Engineer: The target is a PBP domain-containing protein from Gammaproteobacteria: MRHLAARVLLSLCLVSVLGWSGHEPASAQEPGAQDIVVIAHPDVTVRHMDRDSLRAIFAMRQRAWPDGQSAQVFVLPNDNSIHATFVKEWLSVYPHQLQLAWDRMVFSGTGQAPHRVRTQQQMLVEVASTAGSIGYIAREYLDERVQVITME

The starting minibinder is: EDFLDRMERQMRIYAERHGEEFERLFREFRELREEQRARGATPEEERRLYEEQREAFLRAFDKQAARL

In silico complex, binder last:
């Protein structure tokens, strides 16, 4: 009786502590850093892109897909954490560096800034409804209206 | 709209966004424009101010913008 009760009590404490800690701390520490996906309109025929190609598209240096379709680029605000994570992790640059590159092209007359959306829900809606478009969202926002582009 | 007015508006945005070097160039541009207005600069002098200041701003962009 005393040995069984002591072992059950220790097991309940360990299960409770592990379950409670694992549920809250893990979720709080990494809420989308690894769950960003690049999305495109279904009519975009590119399925895979390397980092250099992604950077060229999002830096607005490349304005067309390989098939000649106009590329329509959507971005979140500079102070958005999904934007900061995407730019750092996928493009290997800082958000300020990307903004400088866009502003240089606009000021010099050699290019355009990308389209700006306010939210990930708006990103999804705009990419789903705009031919030739590309953007990014947290995976939890993904639905069947868009396709995923994978980085190789 | 005057091309100098448009460039000044763009320069203000970039000065606010990109820091001290752009702020200095923007302030210099505004001072030079005030001097030209006070003395009644010719269209040729205005064109030269535009070209020189535009090139200074582009040089600042080239120095700070990473090749992406």
């Amino acid at each position: 009786m005393r040995h069984l009760a002591a072992r059950v009590l220790l097991s309940l404490c360990l299960v409770s502590v592990l379950g409670w800690s694992g549920h809250e701390p893990a979720s709080a520490q990494e809420p989308g850093a690894q769950d960003i996906v690049v999305i495109a309109h279904p009519d975009v025929t590119v399925r895979h892109m390397d980092r250099d190609s992604l950077r060229a598209i999002f830096a607005m240096r490349q304005r067309a897909w390989p098939d000649g379709q106009s590329a329509q680029v959507f971005v979140l605000p500079n102070d958005n954490s999904i934007h900061a994570t995407f730019v750092k992790e996928w493009l290997s640059v800082y958000p300020h560096q990307l903004q400088l590159a866009w502003d240089r092209m606009v000021f010099s007359g050699t290019g355009q800034a990308p389209h700006r959306v306010r939210t990930q829900q708006q990103m999804l809606v705009e990419v789903a409804s705009t031919a030739g478009s590309i953007g990014y969202i947290a995976r939890e926002y993904l639905d069947e209206r868009v396709q995923v582009i994978t980085m190789e | 709209e005057d091309f100098l007015d448009r460039m000044e508006r763009q320069m203000r945005i970039y000065a606010e966004r990109h820091g001290e070097e752009f702020e200095r160039l923007f302030r210099e541009f505004r001072e030079l424009r005030e001097e030209q207005r006070a003395r009644g600069a010719t269209p040729e002098e205005e064109r030269r101010l535009y070209e020189e200041q535009r090139e200074a701003f582009l040089r600042a962009f080239d120095k700070q913008a990473a090749r992406l």

Analyst: All structures and binding effects here are computed, not measured.

Engineer: Binder His18, in helix 1, touches target His96, Gln99 and Leu100 and hydrogen-bonds to Asp103. Binder Phe61, in helix 3, contacts target Leu100, Asp103, Arg104 and Phe107. H18Q+F61L: keep or toss?

Analyst: Toss; predicted binding falls sharply. No reliable pose emerges, and either mutation could be responsible.

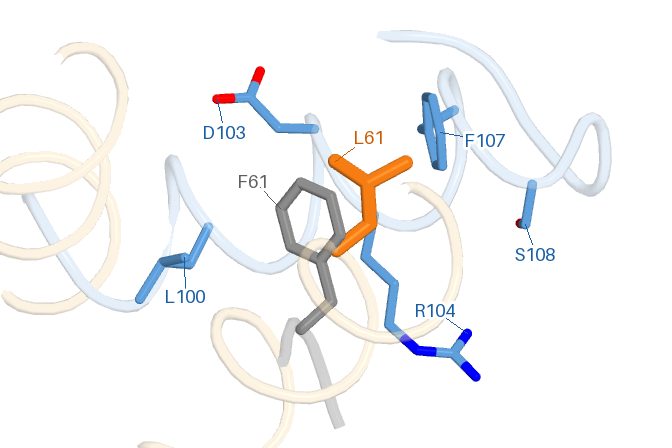
F61L, overlaid on the earlier pose, near target Leu100, Asp103, Arg104 and Phe107, with old side chains gray, new ones orange and target residues blue. Dashes in these pictures mark polar contacts in a single prediction; the text goes by what most predictions agree on, which may be fewer bonds.

Engineer: Binder Phe22, in helix 2, rests against target Leu100. Would F22I leave binding unaffected?

Analyst: No, predicted binding drops steeply, and the placement becomes uncertain. Isoleucine is still hydrophobic, but perhaps too short to replace the ring.

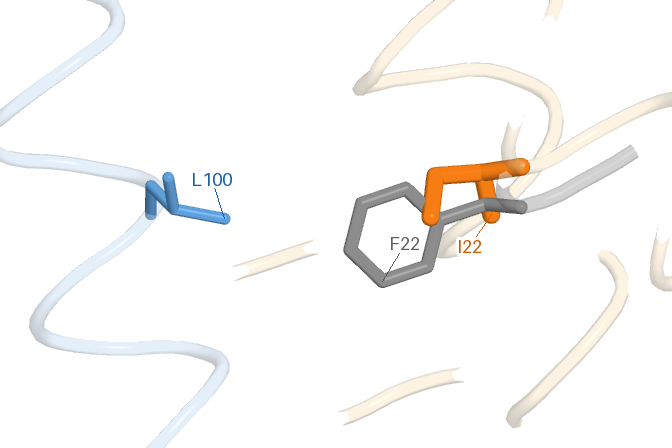
F22I beside target Leu100.

Engineer: Binder Met11, in helix 1, grazes target Phe107. Does binding survive M11F intact?

Analyst: Yes, essentially intact in the prediction, so the incumbent stays. Phe11 packs against target Phe107, but binder Met7 and Gln10 lose that contact, and binder Arg54 loses its hydrogen bond to target Ser108. Gains and losses may cancel.

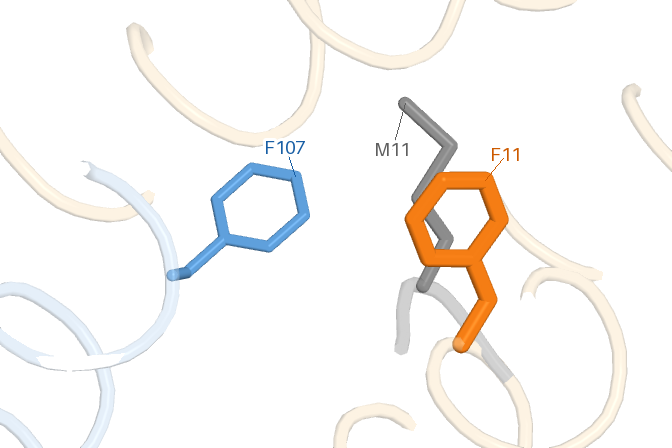
M11F beside target Phe107.

Engineer: In binder helix 3, Phe57 touches target Phe107 and Asp62 forms a salt bridge with target Arg104. What's the likely effect of F57E+D62L?

Analyst: A large predicted loss, with no dependable pose. Placing a charge beside an aromatic ring and removing a salt bridge could each hurt.

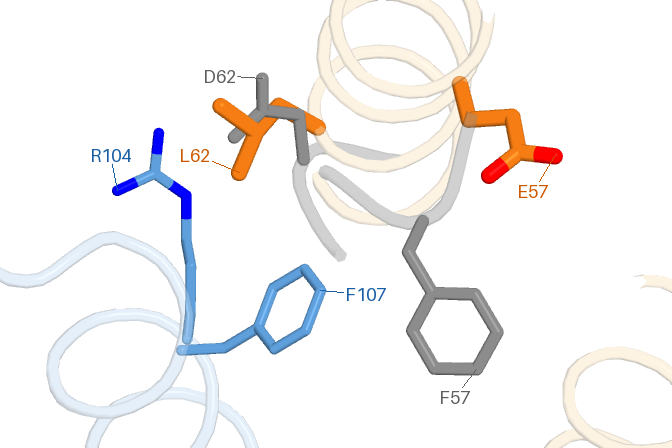
F57E+D62L, overlaid on the earlier pose, near target Arg104 and Phe107.

Engineer: Binder Ala65 brushes target Leu100 and Ala101, a helical turn beyond Phe61 and its broad contact. Would F61V+A65L be a stronger or weaker candidate?

Analyst: Much weaker, the prediction suggests, with no convincing pose. Valine is small and suits helices poorly, though this pair doesn't isolate it.

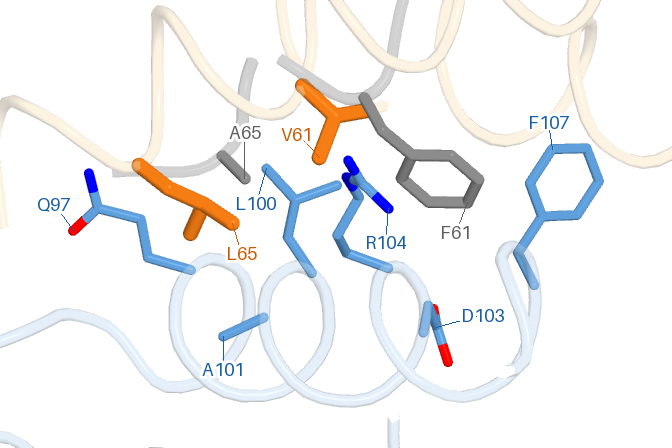
F61V+A65L near target Leu100, Ala101, Arg104 and Phe107.

Engineer: Rate F61L alone, replacing the ring that spans target Leu100 to Phe107, as positive, negative or null for affinity.

Analyst: Null, by prediction; the incumbent stays. Leu61 retains only target Arg104 and Phe107, but binder Met11 now packs on Phe107 and binder Gln64 on Leu100, possibly compensating. That implicates H18Q in the first variant, alone or in combination.

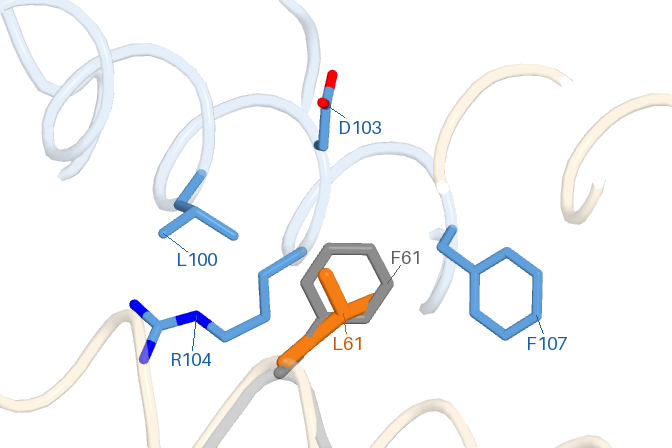
F61L near target Leu100, Asp103, Arg104 and Phe107.

Engineer: Binder Tyr14, in helix 1, lies against target Asp103 and Phe107. Y14I: keep or toss?

Analyst: Keep; predicted binding improves, making this the incumbent. Ile14 holds the contact with target Phe107. A compact hydrophobic side chain may fit better there, though the contacts alone don't explain the gain.

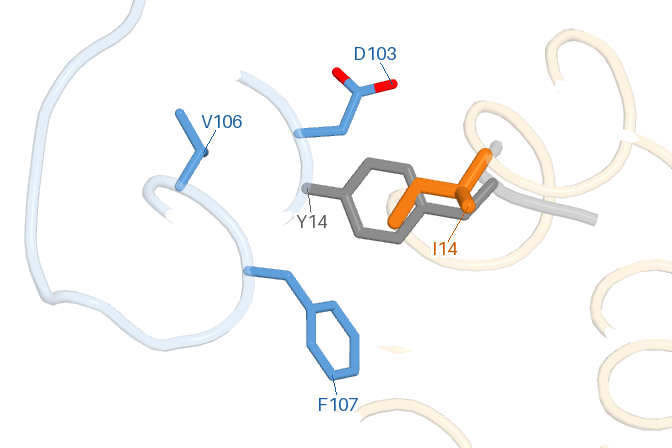
Y14I near target Asp103, Val106 and Phe107.

Engineer: Binder His18 and Phe22 both touch target Leu100, and His18 still hydrogen-bonds to target Asp103. Is it true that H18F+F22Q would leave binding unaffected?

Analyst: No, modelled binding plunges and no trustworthy pose remains. Phenylalanine cannot make that hydrogen bond, and glutamine is a poor partner for leucine; either might matter.

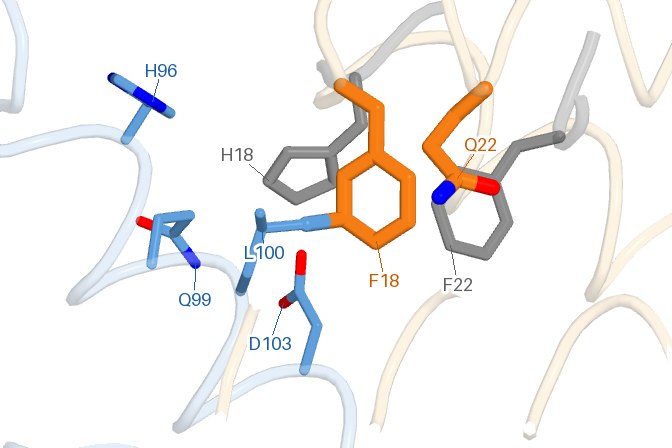
H18F+F22Q near target Gln99, Leu100 and Asp103.

Engineer: In binder helix 3, Ala65 skims target Leu100, while Ala66 has no lasting contact. Does binding survive A65L+A66E?

Analyst: Yes, it is predicted to hold level, so neither mutation is adopted. Leu65 reaches target Leu100, Ala101 and Arg104, and Glu66 stays unengaged. Binder Leu68 loses target Leu98, perhaps offsetting the new packing. Leucine looks tolerable at 65, casting more suspicion on F61V earlier.

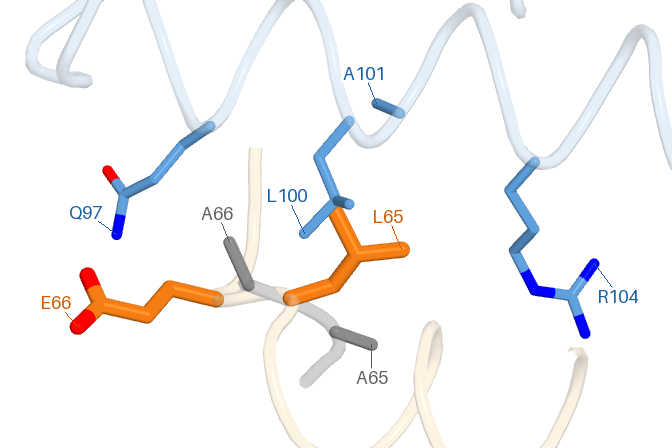
A65L+A66E near target Leu100, Ala101 and Arg104.

Engineer: What's the likely effect of H18R, replacing the histidine that touches target Gln99 and Leu100 and bonds to Asp103?

Analyst: A large loss is predicted. Arg18 still touches target Leu100, but hydrogen-bonds to the backbone of target His96 instead of to Asp103. Despite its complementary charge, arginine may be too long to serve that aspartate from here.

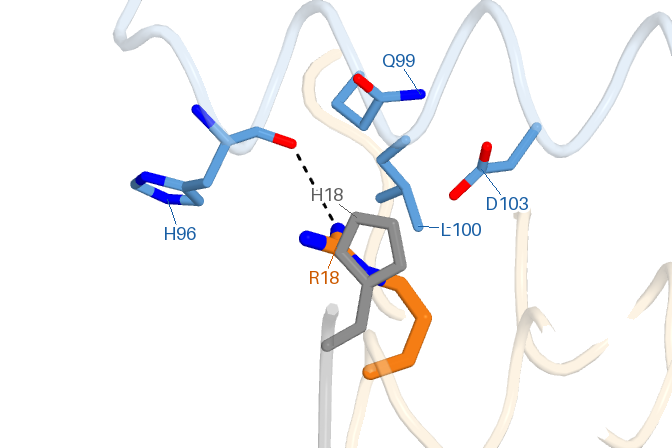
H18R near target His96, Gln99, Leu100 and Asp103.

Engineer: Binder Ile14 contacts target Phe107, and binder Leu58, in helix 3, contacts target Phe107 and Ser108. Is I14R+L58F stronger or weaker?

Analyst: Far weaker, as modelled. Arg14 trades target Phe107 for a salt bridge with Asp103. Phe58 adds target Arg104, while binder Arg54 comes off Phe107. The new contacts apparently cannot repay the disturbed packing around that ring, though the blame can't be divided.

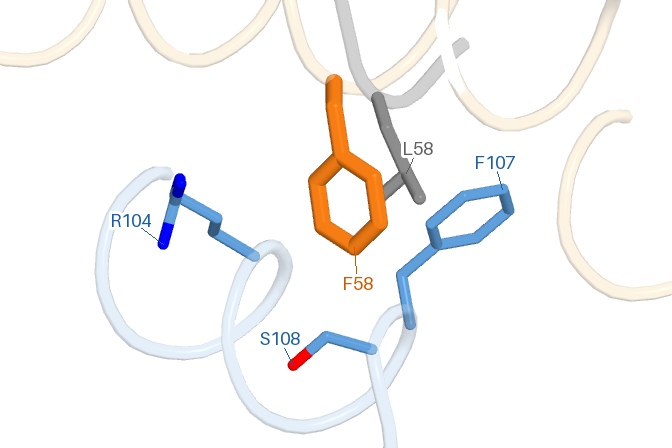
L58F near target Arg104, Phe107 and Ser108.

Engineer: Binder Phe61 still sits against target Leu100, Asp103, Arg104 and Phe107. Rate F61Y for affinity.

Analyst: Negative, the prediction says. Tyr61 touches the same residues, so the contacts offer no explanation. Since leucine was tolerated, the cost may lie in burying a hydroxyl.

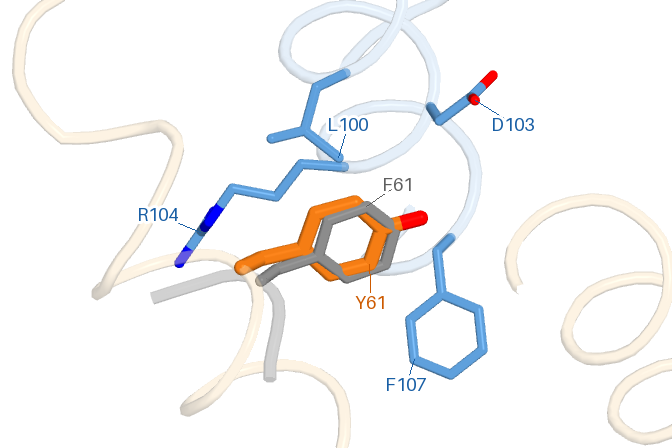
F61Y near target Leu100, Asp103, Arg104 and Phe107.

Engineer: H18T swaps the binder histidine bonded to target Asp103 for a smaller polar residue. Keep or toss?

Analyst: Toss; computed binding worsens greatly, without a credible pose. Threonine probably falls short of the aspartate. Histidine seems to combine the right reach with a ring that packs against target Leu100.

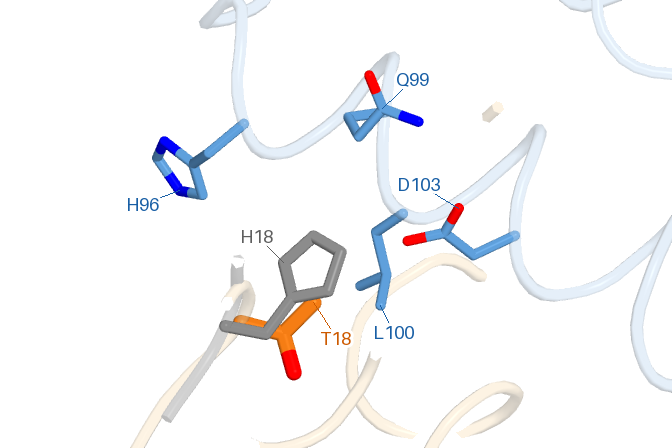
H18T near target Gln99, Leu100 and Asp103.

Engineer: Binder Arg59, in helix 3, has no stable contact. Leu68, at the binder's tail, touches target Arg55, Val93, Leu98 and Ala101. Would R59A+L68Q leave binding unaffected?

Analyst: No, predicted binding rises, and both mutations enter the incumbent. Ala59 makes no steady contact either, and Gln68 touches only target Gln97. Alanine may steady the helix, or glutamine may suit an exposed end, but the contacts don't explain the gain and neither mutation is isolated.

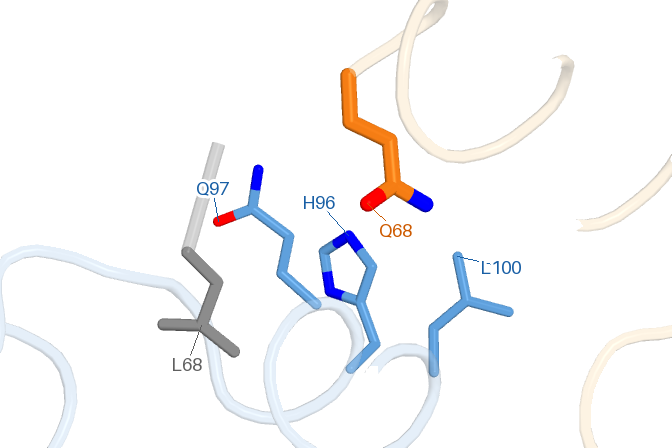
L68Q near target His96, Gln97 and Leu100, with the old binder overlaid on the new pose.

Engineer: Binder Met11 now packs against target Phe107. Does binding survive M11Y intact?

Analyst: No, it is predicted to weaken. Tyr11 keeps that contact, but binder Met7 loses it. Phenylalanine also displaced Met7 without a net cost, so the hydroxyl may be the problem, although the surrounding design has changed since.

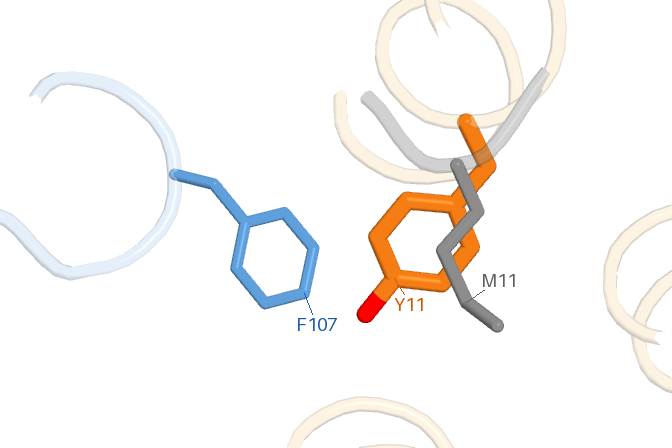
M11Y beside target Phe107.

Engineer: Binder Met7, in helix 1, and Arg54, in helix 3, both touch target Phe107. Arg54 also hydrogen-bonds to the backbone of target Ser108. What's the likely effect of M7Q+R54L?

Analyst: A severe predicted loss. Gln7 only grazes target Phe107. Leu54 packs there but cannot make the hydrogen bond, and binder Leu58 loses both Phe107 and Ser108. This end of the interface seems to loosen.

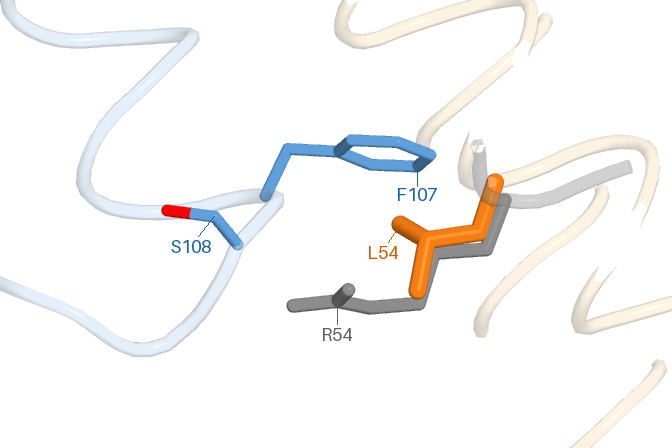
R54L near target Phe107 and Ser108.

Engineer: Binder Gln10, a turn along from Met7, also lies against target Phe107. Would M7Q+Q10L be stronger or weaker?

Analyst: Neither; it is predicted to be about equivalent, and the incumbent stays. Gln7 again makes scant contact, while Leu10 covers target Val106 and Phe107. This points toward R54L in the previous variant, unless Leu10 is masking a cost of M7Q.

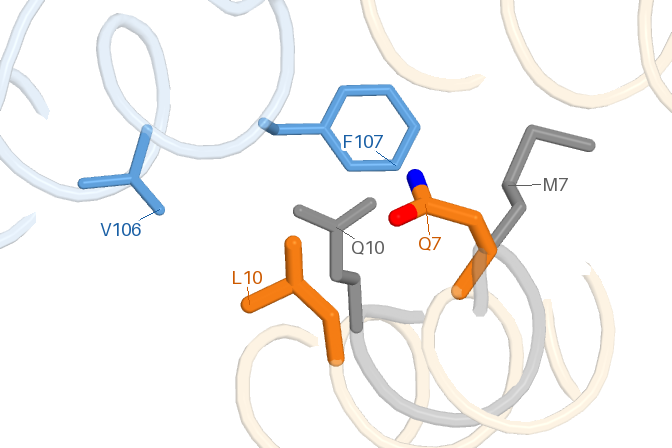
M7Q+Q10L near target Val106 and Phe107.

Engineer: Which design comes out best, and what does this target want?

Analyst: The best carries Y14I+R59A+L68Q, with a confidently modelled interface and better predicted binding than the start: EDFLDRMERQMRIIAERHGEEFERLFREFRELREEQRARGATPEEERRLYEEQREAFLAAFDKQAARQ

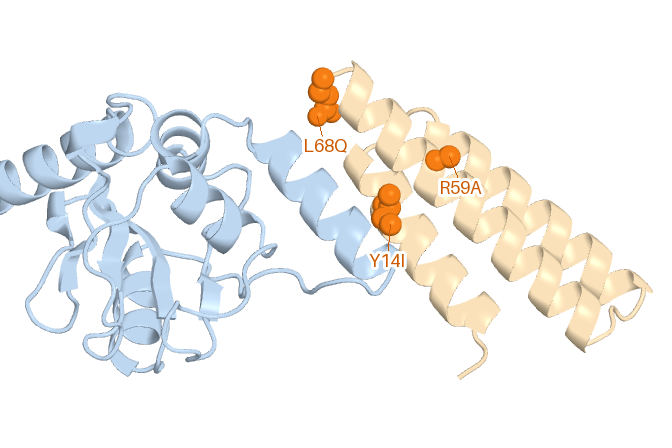
The final complex, with the target pale blue, the binder pale orange and side chains that differ from the start as orange spheres.

Analyst: The predictions favor enclosing target Phe107 in mostly nonpolar side chains: binder Met7, Met11, Ile14, Phe57, Leu58 and Phe61, with Gln10 and Arg54 alongside. Position 14 does best with compact isoleucine, and 61 accepts phenylalanine or leucine. Target Leu100 appears to need binder Phe22's ring.

They also favor preserving the polar anchors: binder His18 and Arg17 to target Asp103, binder Asp62 to target Arg104, and binder Arg54 to the backbone of target Ser108. The evidence is firmest for His18; Asp62 and Arg54 change only in pairs, and Arg17 is untested. The binder's tail need not be hydrophobic.

Avoid replacing binder His18, shortening Phe22, putting tyrosine at 11 or 61 and, more tentatively, trading packing on target Phe107 for a charge. Extra contacts alone do not promise better predicted binding.